Reshaping a nanobody's grip on an ArsR-family regulator

The target is a DNA-binding transcriptional regulator of the ArsR family from Asanoa; the chain used here may be one domain of it. Proteins of this family typically switch genes off by binding DNA. The binder is a nanobody, a single antibody domain that reaches its target mainly through three loops, CDR1 to CDR3. Both structures and outcomes here are computed from modelled complexes of target and binder, not measured. Residues are numbered sequentially along each chain.

Target sequence: MTTMPQPSREQLDISRVLEALSNPIRQRVVAQLAATTDFRFTCGELLPDLPKSTATHHWRMLRDSGVVGVQRNGREFRAALRRDDLDARFPGLLDAVLTAVVPAHTELS
Starting nanobody: EVQLVESGGGLVQAGESLRLSCAASGSTSNILAMGWYRQPPGKQREGVAAILVYGGTSYAESVKGRFAISKANAKNTVYLQMNSLRPEDTAVYYCKVGKVYGSYWGQGTQVTVSS

Predicted structure:
Amino acid sequence: MTTMPQPSREQLDISRVLEALSNPIRQRVVAQLAATTDFRFTCGELLPDLPKSTATHHWRMLRDSGVVGVQRNGREFRAALRRDDLDARFPGLLDAVLTAVVPAHTELS
Amino acid sequence: EVQLVESGGGLVQAGESLRLSCAASGSTSNILAMGWYRQPPGKQREGVAAILVYGGTSYAESVKGRFAISKANAKNTVYLQMNSLRPEDTAVYYCKVGKVYGSYWGQGTQVTVSS
Repeated sequence: MTTMPQPSREQLDISRVLEALSNPIRQRVVAQLAATTDFRFTCGELLPDLPKSTATHHWRMLRDSGVVGVQRNGREFRAALRRDDLDARFPGLLDAVLTAVVPAHTELS
Repeated sequence: EVQLVESGGGLVQAGESLRLSCAASGSTSNILAMGWYRQPPGKQREGVAAILVYGGTSYAESVKGRFAISKANAKNTVYLQMNSLRPEDTAVYYCKVGKVYGSYWGQGTQVTVSS
């Protein structure tokens, strides 16, 4: 299992993180990752039903910003939220975003 | 303050099937993930399967191809279909639901698979 290239905690940049979190599709991915603890979903499981180039763009934004880490295992790519790193560098930022977007992106009916 | 009610556990022979159900009630509008975990005798609790409200499913390697997780959103219910059961599947099975800020566990249901 190999971690895909990502910025270190010290390299996290507020402008790139805010850009990654500015889009509703990426917000939904982040909220779902925040709600899971013991499972690593594949990138396809987290963001289904999009054209490949569009999905690739969103994963690049999330990975390159350091919001999400991606681990490769064979042909599978699995994502996890880098919560500890984000909270260490930008205390309160992730929580504020998640609080603002969760009611808009979650429904169990 | 989500309440979870599990059902469907029991004693079965190896090779048989069981279907577990977990009904969620209370503050269910913010649930983003639902799943099943199990604790085998003398071992730590481990993940079995999970389903995302807006996404797909994930399985532990040991159950892929034998177990299937599904949901009925209108009933706030998650299911685990367990086929081709083996003695090593014997465990207390727990339902879990996840929100951004917390998770909730069922009380567990015993599944026992005899050889």

The site on the target mixes greasy and charged surface. Ala31, Ala35, Leu46, Leu98 and Val102 offer nonpolar ground on helices, Phe39 and Phe41 stand in a loop, and Arg28, Asp38, Glu45, Arg78 and Asp95 supply charge. In the starting model, the binder's Leu32, Leu52 and Val100 cover nonpolar patches, Tyr54 spans Arg28 to Thr106, Tyr101 hydrogen-bonds to Asp95, and Lys96 forms a salt bridge with Asp38.

Round 1 makes the replacements L52F/V100F. For L52F/V100F, the model expects binding to fall sharply, so the working design is unchanged. The binder's Leu52 in CDR2 packs against the target's Gln32, Phe41 and Leu46, while Val100 in CDR3 packs against Ala31, Leu98 and Val102. The variant has no placement the model trusts, so its new contacts cannot be read. Phenylalanine is larger than either original side chain, and crowding is a possible reason, though the pair cannot be separated.

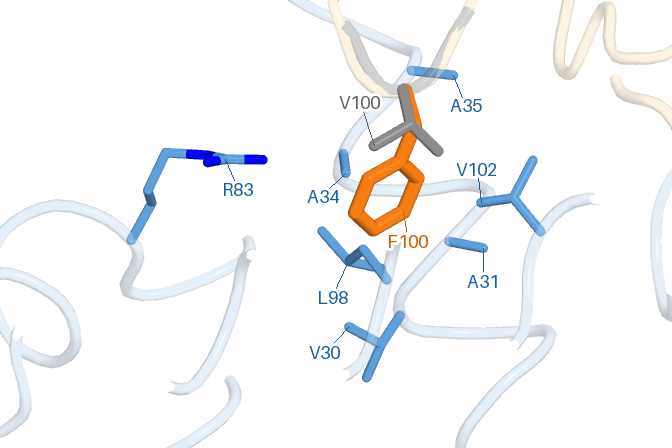
V100F, with the variant laid onto the earlier design's pose: the old side chain is gray, the new one orange, and target residues including Ala31, Leu98 and Val102 blue. Dashes in these pictures mark polar contacts in a single prediction; only those that persist from model to model count as bonds in the text.

Round 2 combines T28S/A33R/Y101Q. This is probably a much worse binder, and the working design stays. In CDR1, the binder's Thr28 has no steady contact and Ala33 only grazes the target's Ala35 and Thr36; in CDR3, Tyr101 packs on Asp95 and hydrogen-bonds to it. Again no reliable placement emerges. Arginine brings bulk and charge beside an alanine, and glutamine removes an aromatic ring; either may contribute, but neither is isolated.

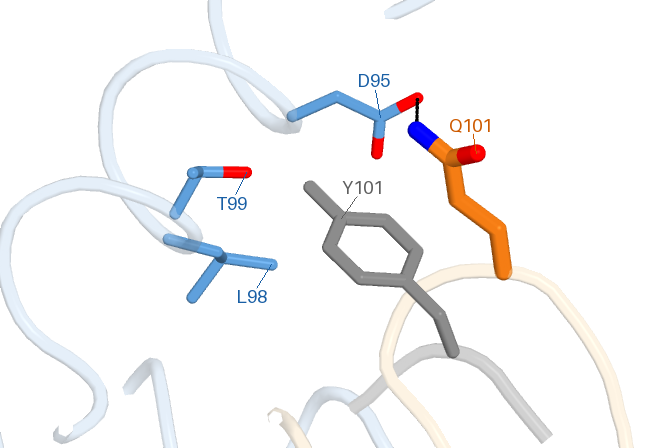
Y101Q, beside the target's Asp95, Leu98 and Thr99.

Round 3 tries Y54S/S58T in CDR2. For the Y54S/S58T variant, the predicted binding affinity holds steady, and the working design is kept. The binder's Tyr54 loses its packing on the target's Arg28, Gln32, His105 and Thr106, but Ser54 keeps the backbone hydrogen bond to Gln32 and adds one from its side chain. Thr58 packs on Phe39 as well as Phe41 and hydrogen-bonds to Glu45. These gains may offset the lost tyrosine contacts.

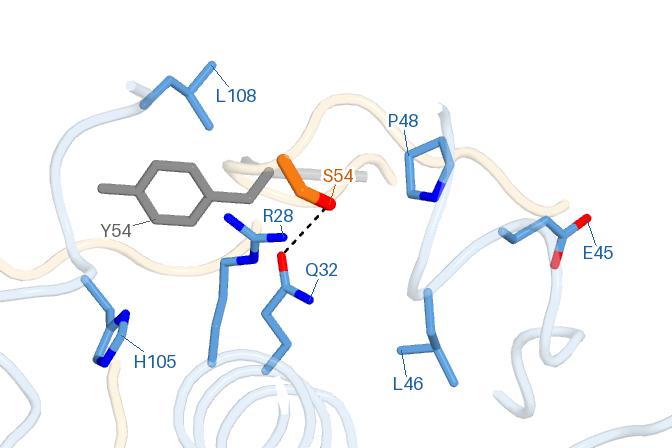
Y54S, near the target's Arg28, Gln32 and His105.

Round 4 makes one replacement, T57I. Under T57I, predicted affinity for the target holds steady, so the working design does not change. The binder's residue 57, in CDR2, only brushes the target's Phe41 and Glu45 before and after. Elsewhere, Ser29 loses a backbone hydrogen bond to Thr106 and Leu32 loses packing there. The small role of the side chain here fits the flat result.

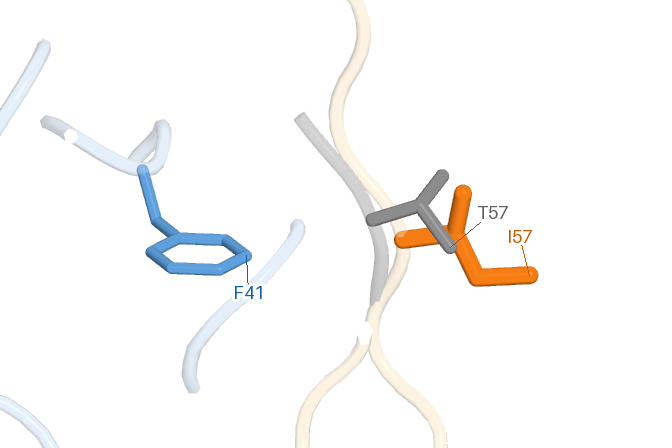
T57I, facing the target's Phe41.

Round 5 makes the replacement Y101F. For Y101F, the model expects binding to rise, and this variant becomes the working design. The binder's Tyr101 gives up its hydrogen bonds to Asp95 but, as Phe101, packs on the target's Asp95, Leu98 and Thr99. Elsewhere Lys64 gains a salt bridge with Glu76, while the contacts of Ser29 and Leu32 with Thr106 disappear. A ring without a hydroxyl is less polar, which probably suits the ground near Leu98.

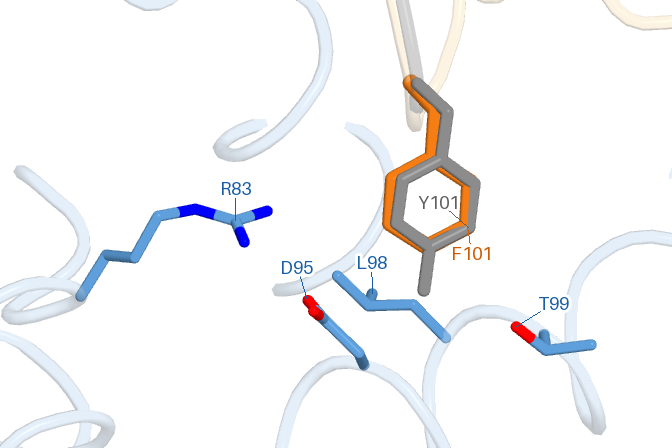
Y101F, against the target's Asp95, Leu98 and Thr99.

Round 6 joins V53N/S58D in CDR2. This is probably a worse binder, and the working design stays. The binder's Asn53 packs on the target's Leu108, where Val53 only grazed Gln32. Asp58 gains a salt bridge with Arg78 and a hydrogen bond to the backbone of Arg40, but the hydrogen bond from Ser58 to Glu45 is gone. So are backbone hydrogen bonds from Tyr54 to Gln32 and from Gly56 to Glu45. Placing a negative charge near Glu45 may cost more than the salt bridge returns, although V53N clouds the reading.

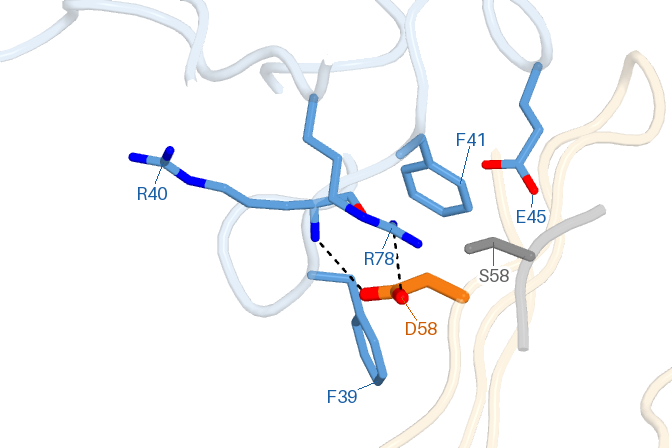
S58D, among the target's Phe39, Arg40, Glu45 and Arg78.

Round 7 brings L32V/V53N/Y54T. For the L32V/V53N/Y54T variant, the predicted binding affinity improves, and it becomes the working design. The binder's Val32 packs on the target's Ala31 and Gln32 instead of Ala31 and Ala35. Asn53 and Thr54 both hydrogen-bond to Gln32, and Thr54 still packs on Arg28. The whole pose shifts, and Gly56 loses its backbone hydrogen bond to Glu45. Small polar side chains seem to suit Gln32, but the three replacements share the credit.

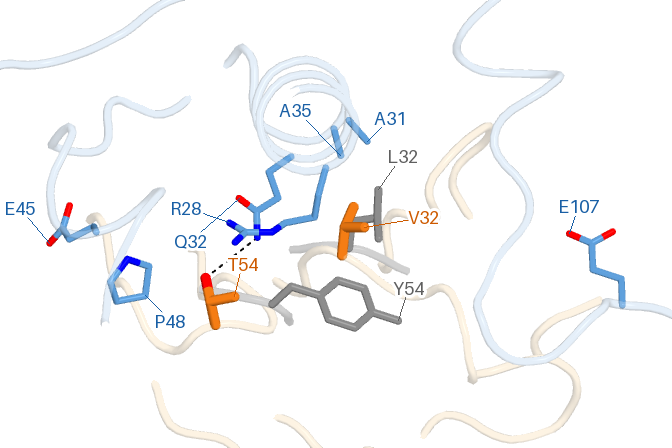
Y54T and L32V, near the target's Arg28, Ala31 and Gln32.

Round 8 tests S29Q/S58I/F101L. Under S29Q/S58I/F101L, predicted affinity for the target goes down steeply, and the working design is retained. The binder's Ser29 has no steady contact beforehand. Ser58 packs on the target's Phe39 and Phe41 and hydrogen-bonds to the backbone of Arg40, while Phe101 packs on Asp95, Leu98 and Thr99. The variant yields no dependable placement. Isoleucine cannot replace serine's side-chain hydrogen bond, which may be part of the loss; with three replacements made together, the blame cannot be divided.

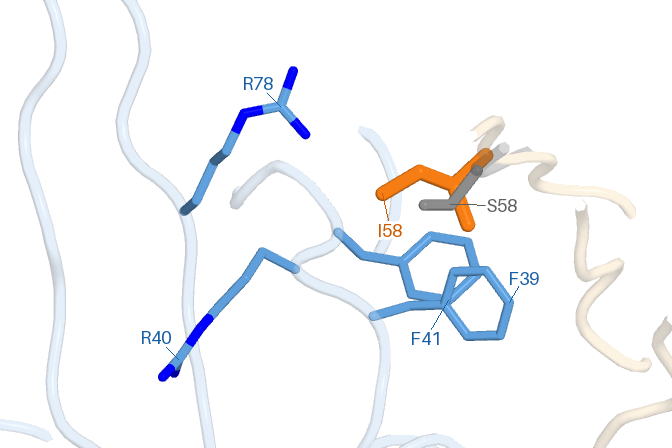
S58I, near the target's Phe39, Arg40 and Phe41.

Round 9 makes the replacement V100I. For V100I, the model expects binding to fall, so the working design stays. In the current pose, the binder's Val100 packs on the target's Val101. Ile100 keeps that contact and adds Ala31 and Leu98, yet Phe101 loses its packing on Leu98. The larger side chain may disturb its neighbor, so that more contact at one position does not mean a better fit overall.

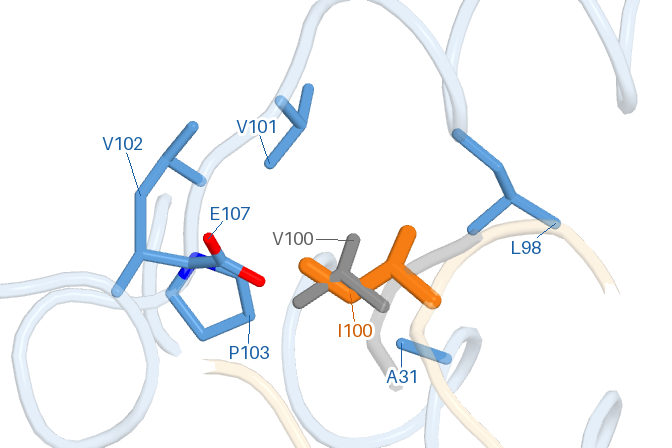
V100I, beside the target's Ala31, Leu98 and Val101.

Round 10 pairs V32L/G102S. This is probably a better binder, and it becomes the working design. The binder's Leu32 again packs on the target's Ala31 and Ala35. Residue 102, in CDR3, touches nothing steadily before or after. Elsewhere, Thr57 gains a backbone hydrogen bond to Glu45 and Lys96 regains its salt bridge with Asp38. Leucine's longer nonpolar side chain may suit the alanine patch, but the effect of G102S is not separated from it.

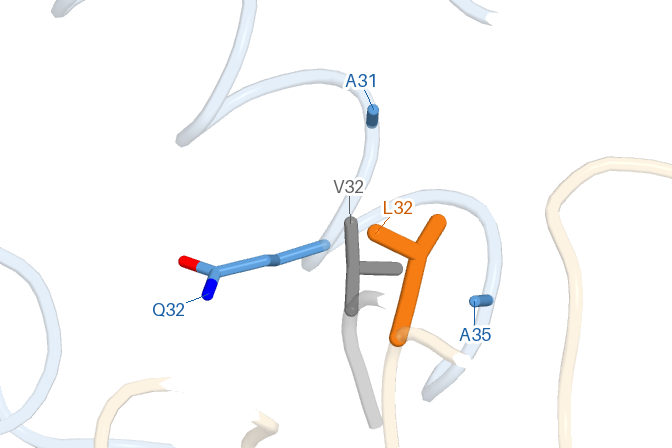
V32L, over the target's Ala31, Gln32 and Ala35.

Round 11 replaces a CDR2 glycine: G56T. For the G56T variant, the predicted binding affinity declines severely, and the working design stays. The binder's Gly56 only brushes the target's Phe41 and Glu45. Thr56 packs on Glu45 and hydrogen-bonds to its backbone, but Leu52 loses Leu46, Thr54 loses Arg28, and Thr57 loses its backbone hydrogen bond to Glu45. Any side chain is bulkier than glycine's, and the added bulk probably disturbs the neighboring contacts.

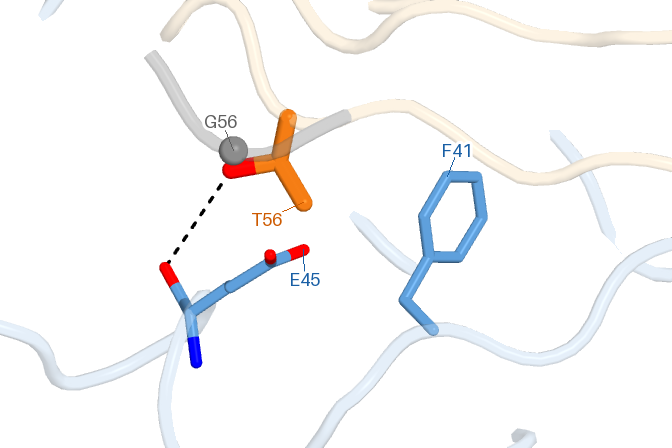
G56T, next to the target's Phe41 and Glu45.

Round 12 makes the replacement N30S in CDR1. Under N30S, predicted affinity for the target holds steady, and the working design is kept. The binder's Asn30 packs on the target's Val102 and Thr106; Ser30 gives up both but hydrogen-bonds to Glu107. One polar contact may roughly repay the lost packing.

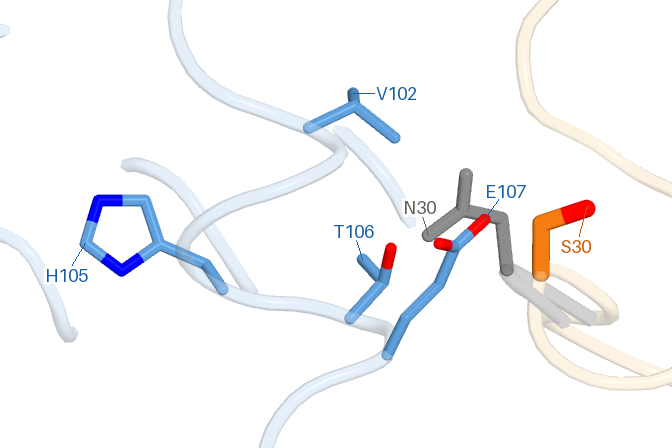
N30S, near the target's Val102, Thr106 and Glu107.

Round 13 combines L32I/A50H/N53I. For L32I/A50H/N53I, the model expects binding to fall heavily, so the working design stays. The binder's Ile32 packs on the target's Gln32 and Ala35, giving up Ala31, and His50 adds Phe41 to the existing contact with Phe39. Ile53 loses the hydrogen bond to Gln32 that Asn53 made. Packing of Tyr37 on Phe39 and of Thr54 on Arg28 also goes, as does Thr57's backbone hydrogen bond to Glu45. A nonpolar side chain cannot replace asparagine's hydrogen bond, a likely but unisolated part of the cost.

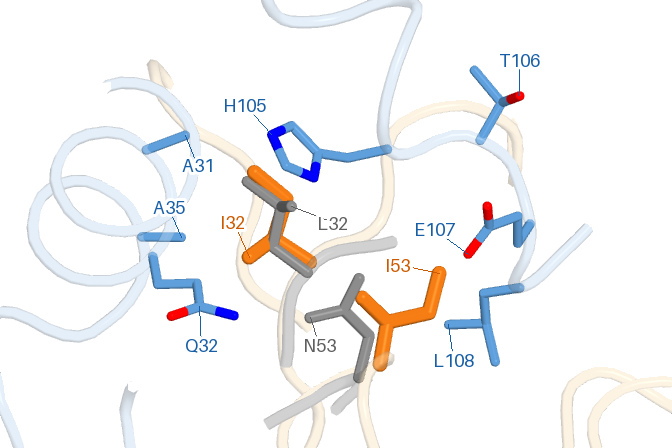
L32I and N53I, near the target's Ala31, Gln32 and Ala35.

Round 14 pairs L32F/S102N. This is probably a neutral change, and the working design remains. The binder's Phe32 packs on the target's Ala31, Gln32, Val101 and Pro103, giving up Ala35, while Asn30 gains packing on Pro103. Residue 102 still has no steady contact. The wider reach of the aromatic ring brings no predicted gain, and the contacts do not explain why.

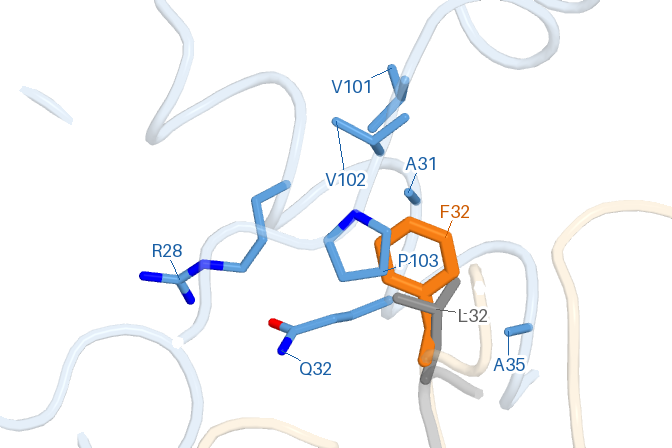
L32F, near the target's Ala31, Gln32, Val101 and Pro103.

Round 15 joins G55F/T57I in CDR2. For the G55F/T57I variant, the predicted binding affinity declines greatly, and the working design stays. The binder's Gly55 grazes the target's Glu45, whereas Phe55 has no steady contact. Ile57 brushes Phe41 and Glu45 but loses the backbone hydrogen bond to Glu45. Tyr37 loses its hydrogen bond to Asp38, and Thr54 its packing on Arg28. The bulk of phenylalanine in place of glycine may disrupt the loop, though T57I may contribute.

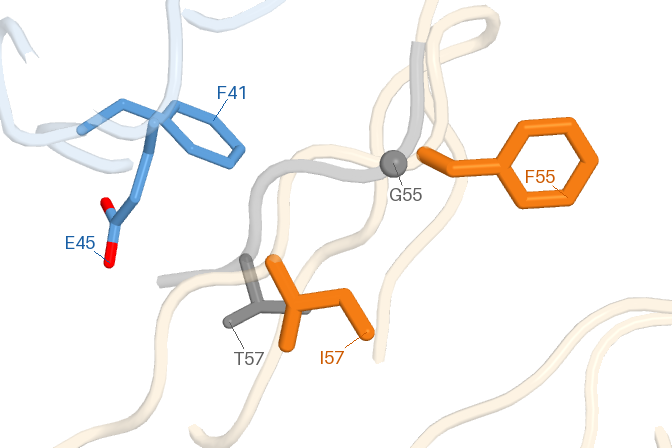
T57I and G55F, facing the target's Phe41 and Glu45.

Round 16 tests T28P/N53S. Under T28P/N53S, predicted affinity for the target drops markedly, leaving the working design in place. The binder's residue 28 has no steady contact in either form. Asn53 hydrogen-bonds to the target's Gln32, but Ser53 only grazes it. Serine is shorter, which may explain the lost bond; proline's separate effect is unknown.

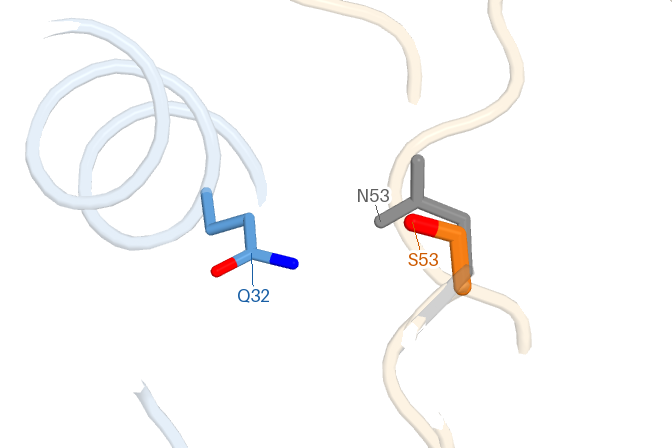
N53S, opposite the target's Gln32.

Round 17 returns to the CDR2 glycine with G56S. For G56S, the model expects binding to fall by a wide margin, and the working design stays. The binder's Ser56 packs on the target's Glu45, but the contacts of Leu52 with Leu46, Thr54 with Arg28 and Thr57's backbone with Glu45 all vanish. These are the same losses seen with threonine, so even a small side chain appears to be too much here.

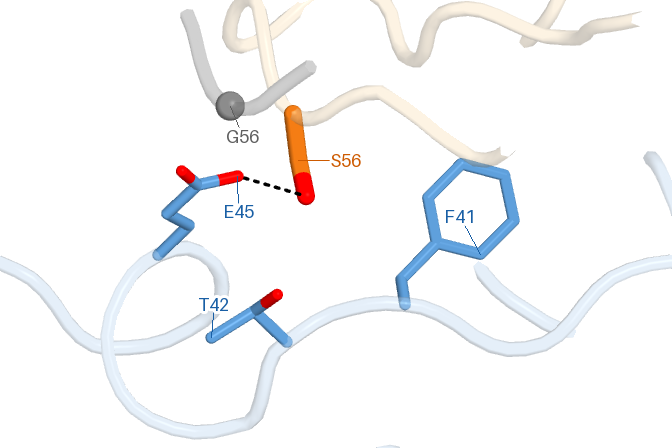
G56S, near the target's Phe41, Thr42 and Glu45.

Round 18 makes the replacement S29K in CDR1. This is probably a neutral change, and the working design is kept. The binder's Ser29 packs on the target's Thr106, while Lys29 merely grazes it. The contact lost is small, which fits a level prediction.

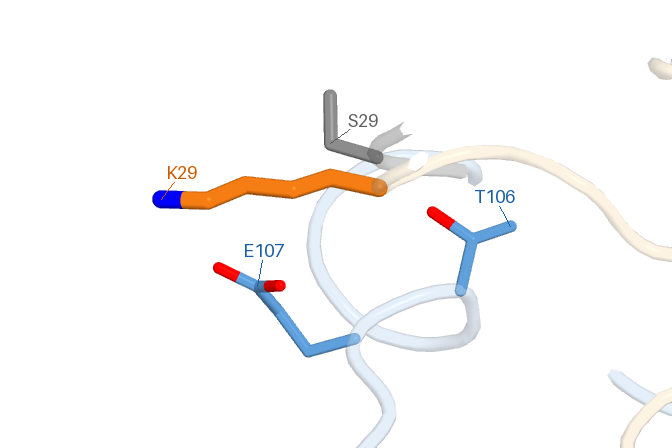
S29K, beside the target's Thr106 and Glu107.

Round 19 combines T57R/S58P/F101N. For the T57R/S58P/F101N variant, the predicted binding affinity declines dramatically, and the working design stands. The binder's Thr57 makes a backbone hydrogen bond to the target's Glu45, Ser58 packs on Phe39 and Phe41 and hydrogen-bonds to Arg40's backbone, and Phe101 packs on Asp95, Leu98 and Thr99. No trustworthy placement replaces them. Asparagine lacks the aromatic ring of Phe101, one plausible cause among three.

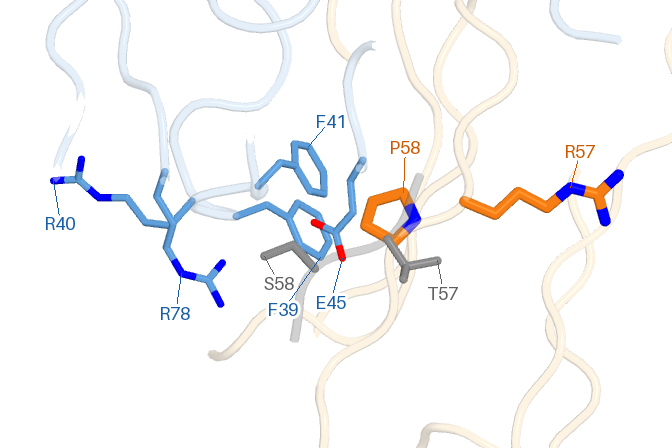
S58P and T57R, near the target's Phe39, Arg40 and Glu45.

The best design overall is the one from round 10. It differs from the starting nanobody by V53N, Y54T, Y101F and G102S, with Leu32 restored, and its predicted binding is far better than the start's.

Final nanobody: EVQLVESGGGLVQAGESLRLSCAASGSTSNILAMGWYRQPPGKQREGVAAILNTGGTSYAESVKGRFAISKANAKNTVYLQMNSLRPEDTAVYYCKVGKVFSSYWGQGTQVTVSS

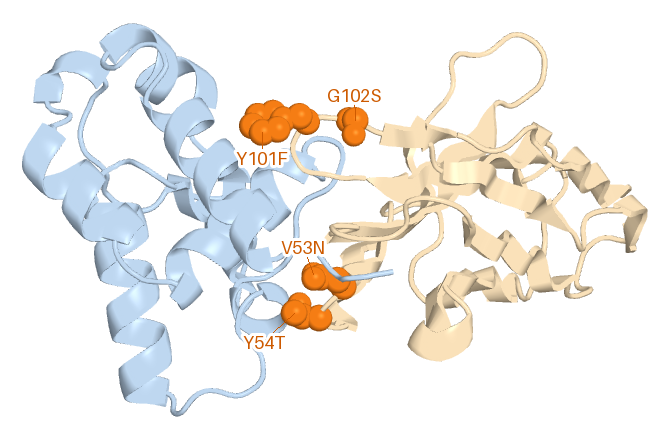
The final complex, with the target pale blue, the binder pale orange, and the side chains that differ from the start shown as orange spheres.

What does this target want from a binder? The clearest lessons come from single replacements. At position 101, the predictions favor phenylalanine over tyrosine against Asp95, Leu98 and Thr99; glutamine, leucine and asparagine appear only in failing combinations. Position 56 should stay glycine, since both serine and threonine are predicted to cost a great deal. Position 100 favors valine over the larger isoleucine, and phenylalanine also fails there, though in company.

Other lessons are less certain. Position 53 seems to want asparagine, able to hydrogen-bond to Gln32, and position 54 a small polar residue such as threonine; both arrived in a group. Leucine serves well at position 32 against Ala31 and Ala35, with phenylalanine tolerated. Leucine at 52 and serine at 58 are sensible to keep: threonine at 58 is tolerated in one pair, but aspartate, isoleucine and proline appear only in losing sets. Lys96 faces Asp38 with a fitting charge, though it is never varied. Positions 29 and 30 tolerate the single changes tried. Above all, the predictions advise against adding bulk to the CDR2 glycines, and against judging a replacement by its own new contacts while ignoring those its neighbors lose.